# A minibinder against an Mrr domain-containing protein

A lysine stood at one end of this largely helical site, offering a binder both a positive charge and a long hydrocarbon stem. The target was the restriction endonuclease type IV Mrr domain-containing protein from Bacteria candidate phyla. All structures and binding effects described here, however plausible, were computed rather than measured.

Target sequence: MQKVLSEREVRRAIRQWLFRNGWGRNCIEKETREQGVDMQVCHNRYSRYFLIETKGESSSASAKSQRETAFVYSLGQIITRMNVGKARYYYGLGLPASSASIAVRRIPWQVAKKLLLYVFSVDAKGKVKQFRWQDMKLAQSKKPTISLSK

Starting binder: MAKSKFIENFVMKSLKLIVKLNEDDDDLMLIMLKFVSFVVLDTIKEAKSPKEQRKVFKKHFKKHAKEYKKIYGDEVKKNIKGLEKILNSLPDN

Co-folded model of the target and the binder:
């Protein structure tokens, strides 16, 4: 039986990953009633910020359709928080692995590149993977490994 | 919140169009992504059923289109026209 990750579990795993990777001494926004973003962390060394929306997964949800609806909603939430012209902000979607795979295939990699949008995948064991626009481009191009054999 | 095949289809086509139209203008790309996002979020908050979603979506589309044209002028008109074409092309199912 696979564990269904709550939103809190997803957020905690991502916060721990961010801490190990140089982010989070200043967690300005947490699980609060503040509107907009679920997490905001700053880089330990530079004036940079990561704003992340997180979603959990319900075991009662119908299969693929509910994962796609949650993906669309969370994407809308993070996009509406982006600031035009600000270069100091990075943005993320924190999702269970099954929903993250949808995001990696469906967010145009050009959007991720230009807007500094990342996907954080959390598996049932709490392991976090960060997907960058390059990873999304690769996933969306389907089997680009032929060029590596040269 | 009810399932939304209509909204999902609109969003996927709209993301591709916005990227294509705005490859060289990151600020306009974000502006148009926000346009779509606000229409979607307002629709999800208001519509009670899948039957209602198309009507409610068109209402919010018109509202935000008027506001964005007022704020950004001619810069957004090509994008909004393309998005309206997508909206009108989607099947009723």
């Amino acid at each position: 039986m696979q564990k269904v990750l709550s939103e809190r579990e997803v957020r905690r795993a991502i916060r721990q990953w961010l801490f190990r990777n140089g982010w989070g001494r200043n967690c300005i926004e947490k699980e609060t009633r503040e509107q907009g973003v679920d997490m905001q962390v700053c880089h330990n060394r530079y004036s940079r910020y990561f704003l992340i929306e997180t979603k959990g997964e319900s075991s009662s949800a119908s299969a693929k359709s509910q994962r796609e609806t949650a993906f669309v909603y969370s994407l809308g939430q993070i996009i509406t928080r982006m600031n035009v012209g600000k270069a100091r902000y990075y943005y993320g979607l924190g999702l269970p692995a099954s929903s993250a795979s949808i995001a990696v295939r469906r967010i145009p990699w050009q959007v991720a590149k230009k807007l500094l949008l990342y996907v954080f995948s959390v598996d049932a064991k709490g392991k976090v993977k960060q997907f960058r626009w390059q990873d999304m481009k690769l996933a969306q191009s389907k089997k680009p490994t032929i060029s590596l054999s040269k | 919140m009810a399932k939304s095949k209509f909204i999902e289809n609109f969003v996927m086509k709209s993301l591709k169009l916005i990227v294509k139209l705005n490859e060289d203008d990151d600020d306009l790309m974000l502006i148009m992504l926000k346009f779509v996002s606000f229409v979607v979020l307002d629709t999800i908050k208001e519509a009670k059923s899948p039957k209602e979603q198309r009507k409610v979506f068109k209402k919010h589309f018109k509202k935000h289109a008027k506001e964005y044209k007022k704020i950004y002028g001619d810069e957004v008109k090509k994008n909004i026209k393309g998005l309206e074409k997508i909206l009108n092309s989607l099947p009723d199912n």

Each variant was built on and compared with the parent sequence, the best design up to that point. Substitutions were carried forward only where stated.

## Helix 2 and the lysine end of the site

The first variant combined D26E and K34V. Binder D26 had formed a salt bridge with target K114, while binder K34 lay against target I79, T80 and M82 and hydrogen-bonded to the M82 backbone. Following these substitutions, the binder was predicted to bind far more weakly. No reliable pose emerged, and neither change could be blamed alone.

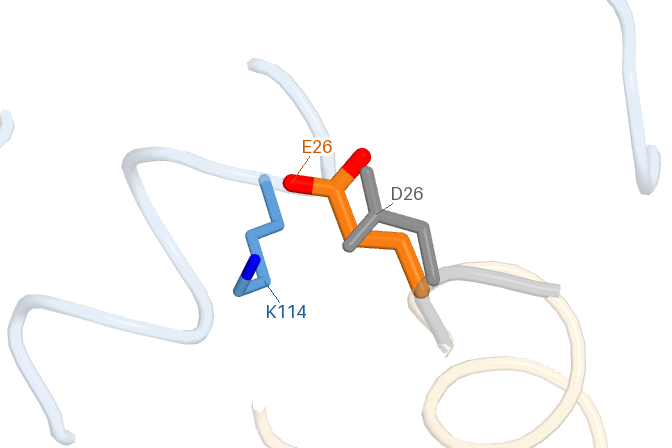
D26E beside target K114, with the variant laid onto the parent's pose (old side chain gray, new one orange, target residues blue). The close-ups each come from a single predicted structure, whose polar contacts are dashed; the description keeps to bonds found in a majority of the models.

M12W and K34Q altered the same binder lysine and a methionine that touched target F71 and R106. This variant engaged the target about as strongly as the parent sequence in the prediction. Binder W12 added target V72, and binder Q34 hydrogen-bonded to the backbone of target I79 and M82, suggesting that a neutral donor could serve there.

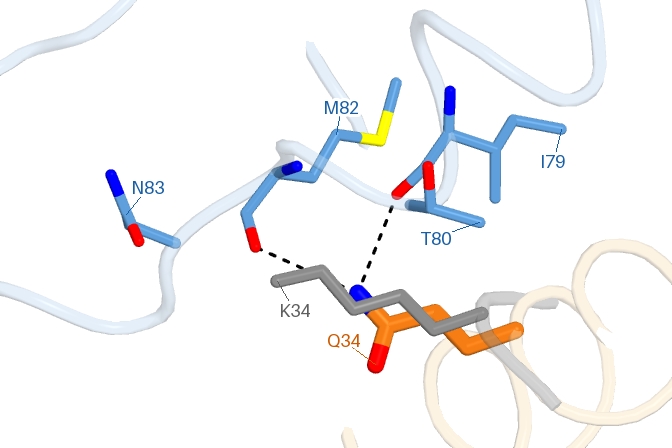
K34Q with target I79, T80, M82 and N83.

D26W replaced the aspartate paired with target K114. The binder ended up with far better predicted binding, and this variant became the parent sequence. Binder W26 rested on target K114 and L115, the pose shifted, and binder E8 gained a salt bridge to target R106. Nonpolar packing, the new pose or both may have outweighed the lost charge pair.

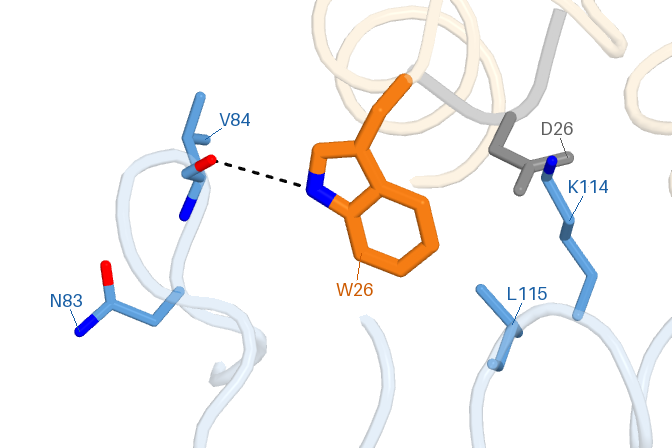
D26W with target N83, V84, K114 and L115.

M29Y and L30W enlarged two neighbors: binder M29 had touched target K114, and binder L30 the target loop from M82 to V84. Following this pair, modelled binding was far weaker. The binder could not be placed with confidence, perhaps because the rings crowded the interface.

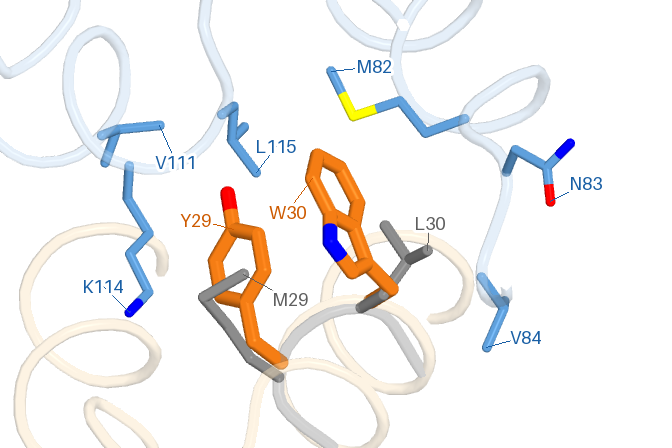
M29Y and L30W laid onto the parent's pose, near target M82, V84, K114 and L115.

M29Y was next paired with K45Y, changing the methionine on target K114 and a lysine that grazed target Y73. The variant was predicted to engage the target far less strongly than the parent sequence, again without a dependable pose. The shared M29Y was the natural suspect, though it was never tested alone.

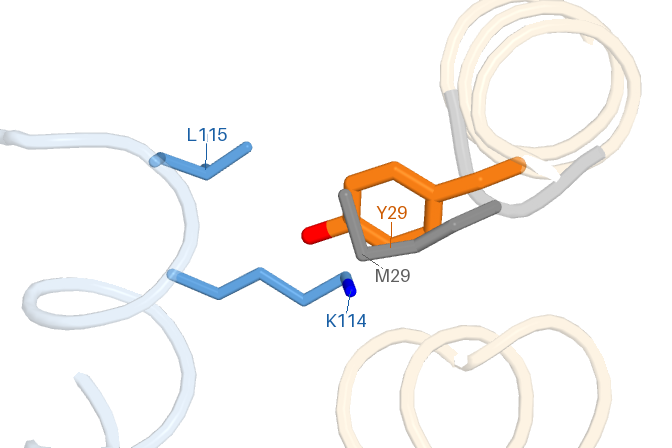
M29Y with target K114 and L115.

## Packing along both helices

M12W and L30I changed a methionine that contacted target F71 and R106 to P108, and the leucine on the target loop. As for this pair, computed binding ended up far worse. Binder W12 added target V72 and L75, while binder I30 lost target N83. Since M12W had been tolerated in another background, the beta-branched isoleucine may have fitted poorly, but its effect was not isolated.

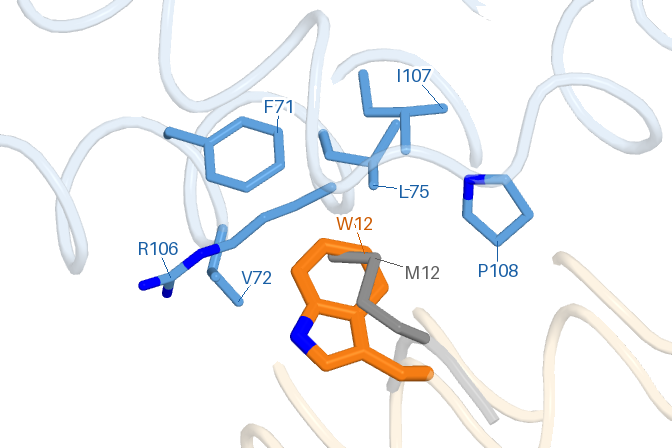
M12W with target F71, V72, L75 and R106 to P108.

V19T and K45F replaced a valine lying against target V111 and K114, and the lysine near target Y73. Following these changes, the binder was expected to bind more weakly. Binder T19 kept both neighbors, and binder F45 found no steady partner. The contacts did not explain the loss.

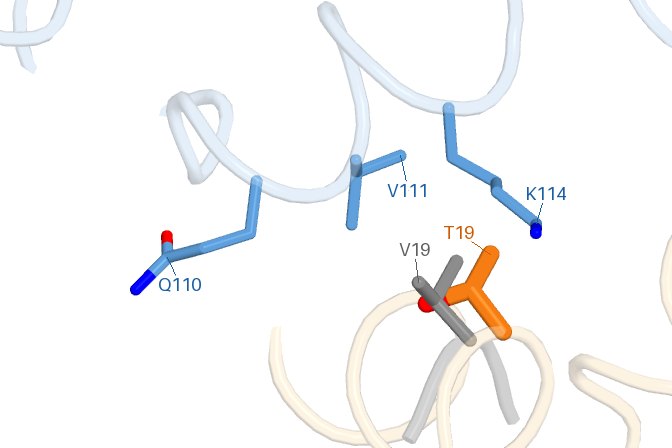
V19T with target Q110, V111 and K114.

L41S shortened a leucine seated on target Y73, G76 and Q77. The variant engaged the target less strongly than the parent sequence in the model. Serine made no lasting contact, probably because it was too small to fill the space over the target's glycine.

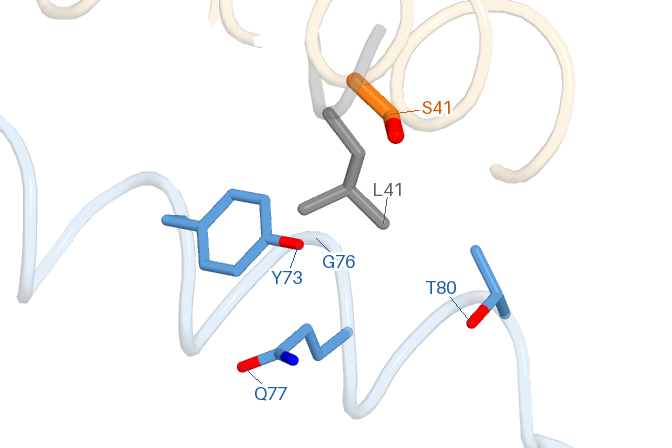
L41S with target Y73, G76, Q77 and T80.

## Helix 1 and target R106

K5H replaced a lysine that formed a salt bridge with target E68 but sat near the like charge of target R106. Predicted binding ended up about as good as before. Histidine hydrogen-bonded to target E68, so losing an attraction and a repulsion together may have balanced out.

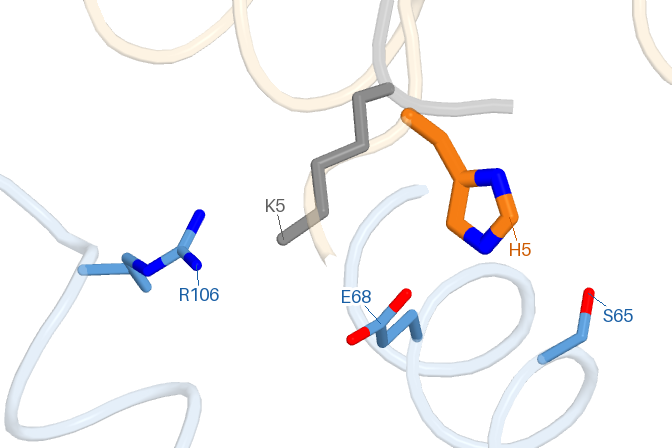
K5H with target S65, E68 and R106.

M12D put an acid in place of the methionine on target F71 and R106 to P108. Following this substitution, computed binding was far weaker. The aspartate only brushed target R106, and the pose shifted. Its short, charged side chain probably offered too little hydrocarbon to cover this patch.

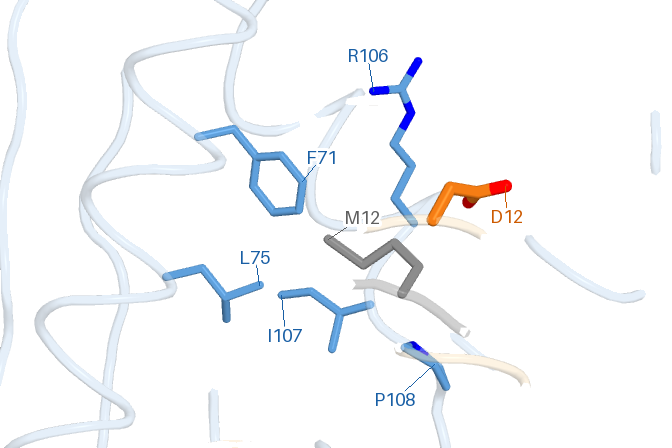
M12D with target F71, L75 and R106 to P108.

## The two ends of the interface

M29R and I44F changed residues that rested on target K114 and Y73, respectively. The variant was predicted to engage the target far less strongly than the parent sequence. Binder F44 touched target T69 and Y73, while binder R29 brought a positive charge near target K114 and binder L30 lost target M82 and V84. Repulsion and loosened packing were plausible causes, although the phenylalanine could have contributed.

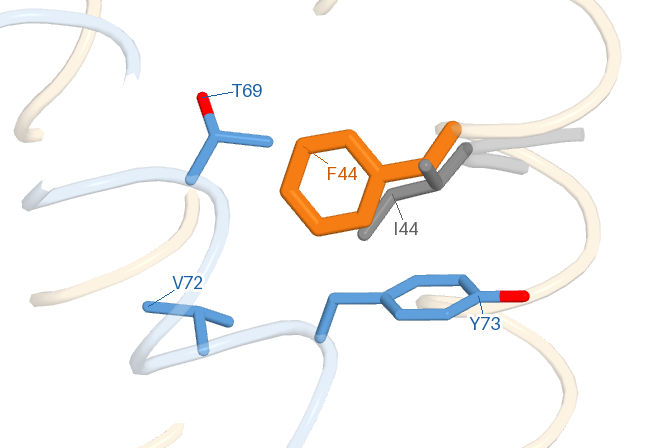
I44F with target T69, V72 and Y73.

E23D shortened a binder loop residue whose backbone hydrogen-bonded to target K114. As for this substitution, modelled binding ended up about the same. The aspartate kept that bond and added a salt bridge to the same lysine, perhaps too exposed to water to be worth much.

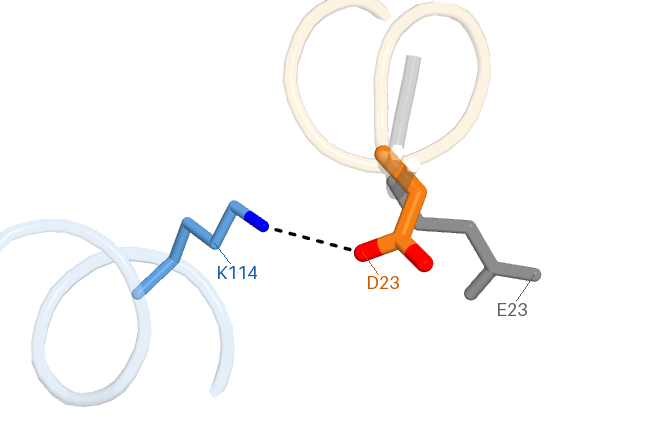
E23D with target K114.

K3I and W26D replaced a lysine with no steady target contact and the tryptophan on target K114 and L115. Following the pair, the binder was predicted to bind far more strongly, and both were carried forward. In a shifted pose, binder I3 lay against target T69 and V72, its backbone hydrogen-bonding to that threonine, while binder D26 regained its salt bridge to target K114. Because tryptophan had earlier outperformed aspartate, the new N-terminal contact was the likelier source of the gain, though K3I was not tested alone.

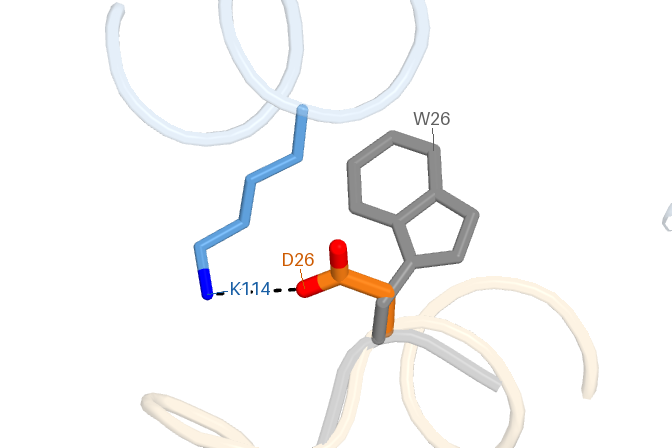
W26D beside target K114, with the old binder laid onto the new pose.

## The N-terminal region and target F71 and V72

E8F and K16N replaced a glutamate pressed against the like-charged target E68 and a lysine without a stable partner. The variant engaged the target more strongly than the parent sequence in the prediction, and both substitutions were kept. Binder F8 nestled among target E68, F71, V72 and I102, whereas binder N16 only skimmed target P108. Trading repulsion for aromatic packing was a likely explanation, but the two effects were not separated.

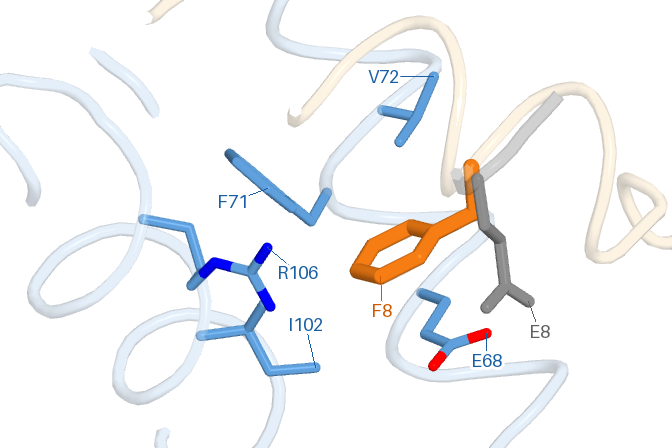
E8F with target E68, F71, V72, I102 and R106.

I3T and M12R changed the isoleucine on target T69 and V72 and the methionine on target F71 and R106. Expected binding ended up much as before. Binder T3 lost target V72 but kept the backbone bond to target T69 and added another hydrogen bond to it. Binder R12 lay along target R106 despite their like charges, so its long stem may have preserved some packing.

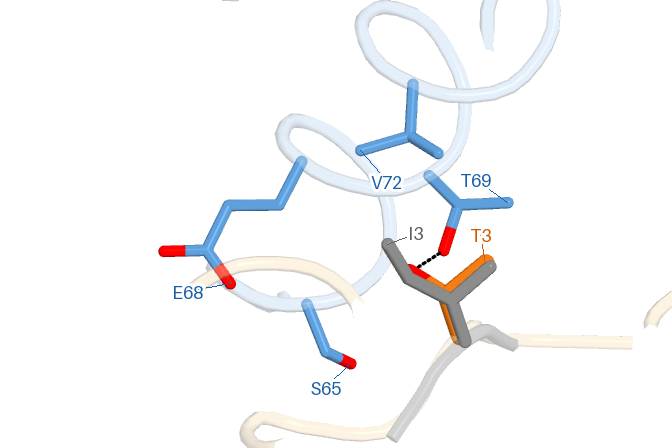
I3T with target S65, E68, T69 and V72.

V11F enlarged a valine that scarcely reached target V72. Following this substitution, the binder was computed to bind about as strongly as before. The ring contacted target V72 and L75, but binder M29 and L30 lost target V111 and L115, respectively, possibly offsetting that gain.

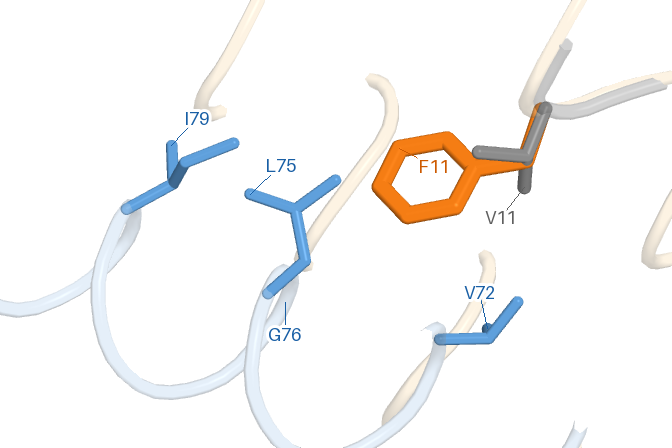
V11F with target V72, L75, G76 and I79.

M12I exchanged the methionine on target F71 and R106 for a branched side chain. The variant was predicted to engage the target about as strongly as the parent sequence. Isoleucine kept both contacts, apparently supplying enough nonpolar surface.

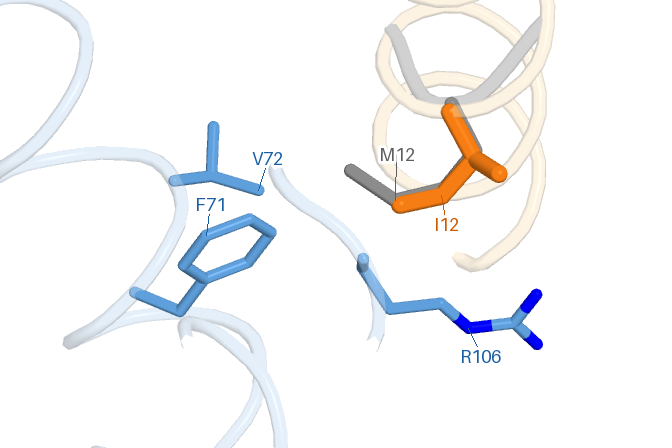
M12I with target F71, V72 and R106.

## The whole interface

The best design was the variant that introduced E8F and K16N. It differed from the start by K3I, E8F and K16N, with position 26 back at aspartate. Its predicted binding was far better than that of the start, and its interface was modelled with confidence.

Final binder: MAISKFIFNFVMKSLNLIVKLNEDDDDLMLIMLKFVSFVVLDTIKEAKSPKEQRKVFKKHFKKHAKEYKKIYGDEVKKNIKGLEKILNSLPDN

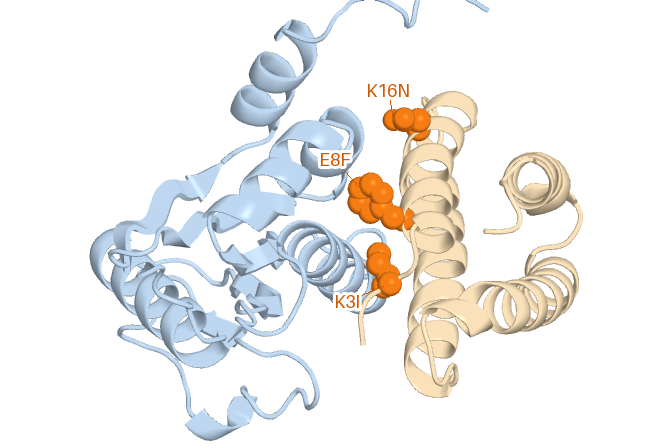
The final complex, with the target pale blue, the binder pale orange and the side chains that differ from the start as orange spheres.

The predictions favored a binder that covered the target from E68 to V72, with isoleucine or threonine at binder position 3 and phenylalanine at 8, although this evidence came from paired substitutions. Binder position 12 suited a side chain with substantial hydrocarbon, such as methionine or isoleucine, and position 41 suited leucine over target G76. The best design also kept M29 and L30, along with a side chain at 34 that donated a hydrogen bond to the backbone of target M82. Binder position 26 could meet target K114 with tryptophan or aspartate, apparently depending on the pose.

The predictions disfavored aspartate at binder position 12 and serine at 41. They also went against paired substitutions that included tyrosine or arginine at 29 or tryptophan or isoleucine at 30, as well as D26E with K34V and V19T with K45F.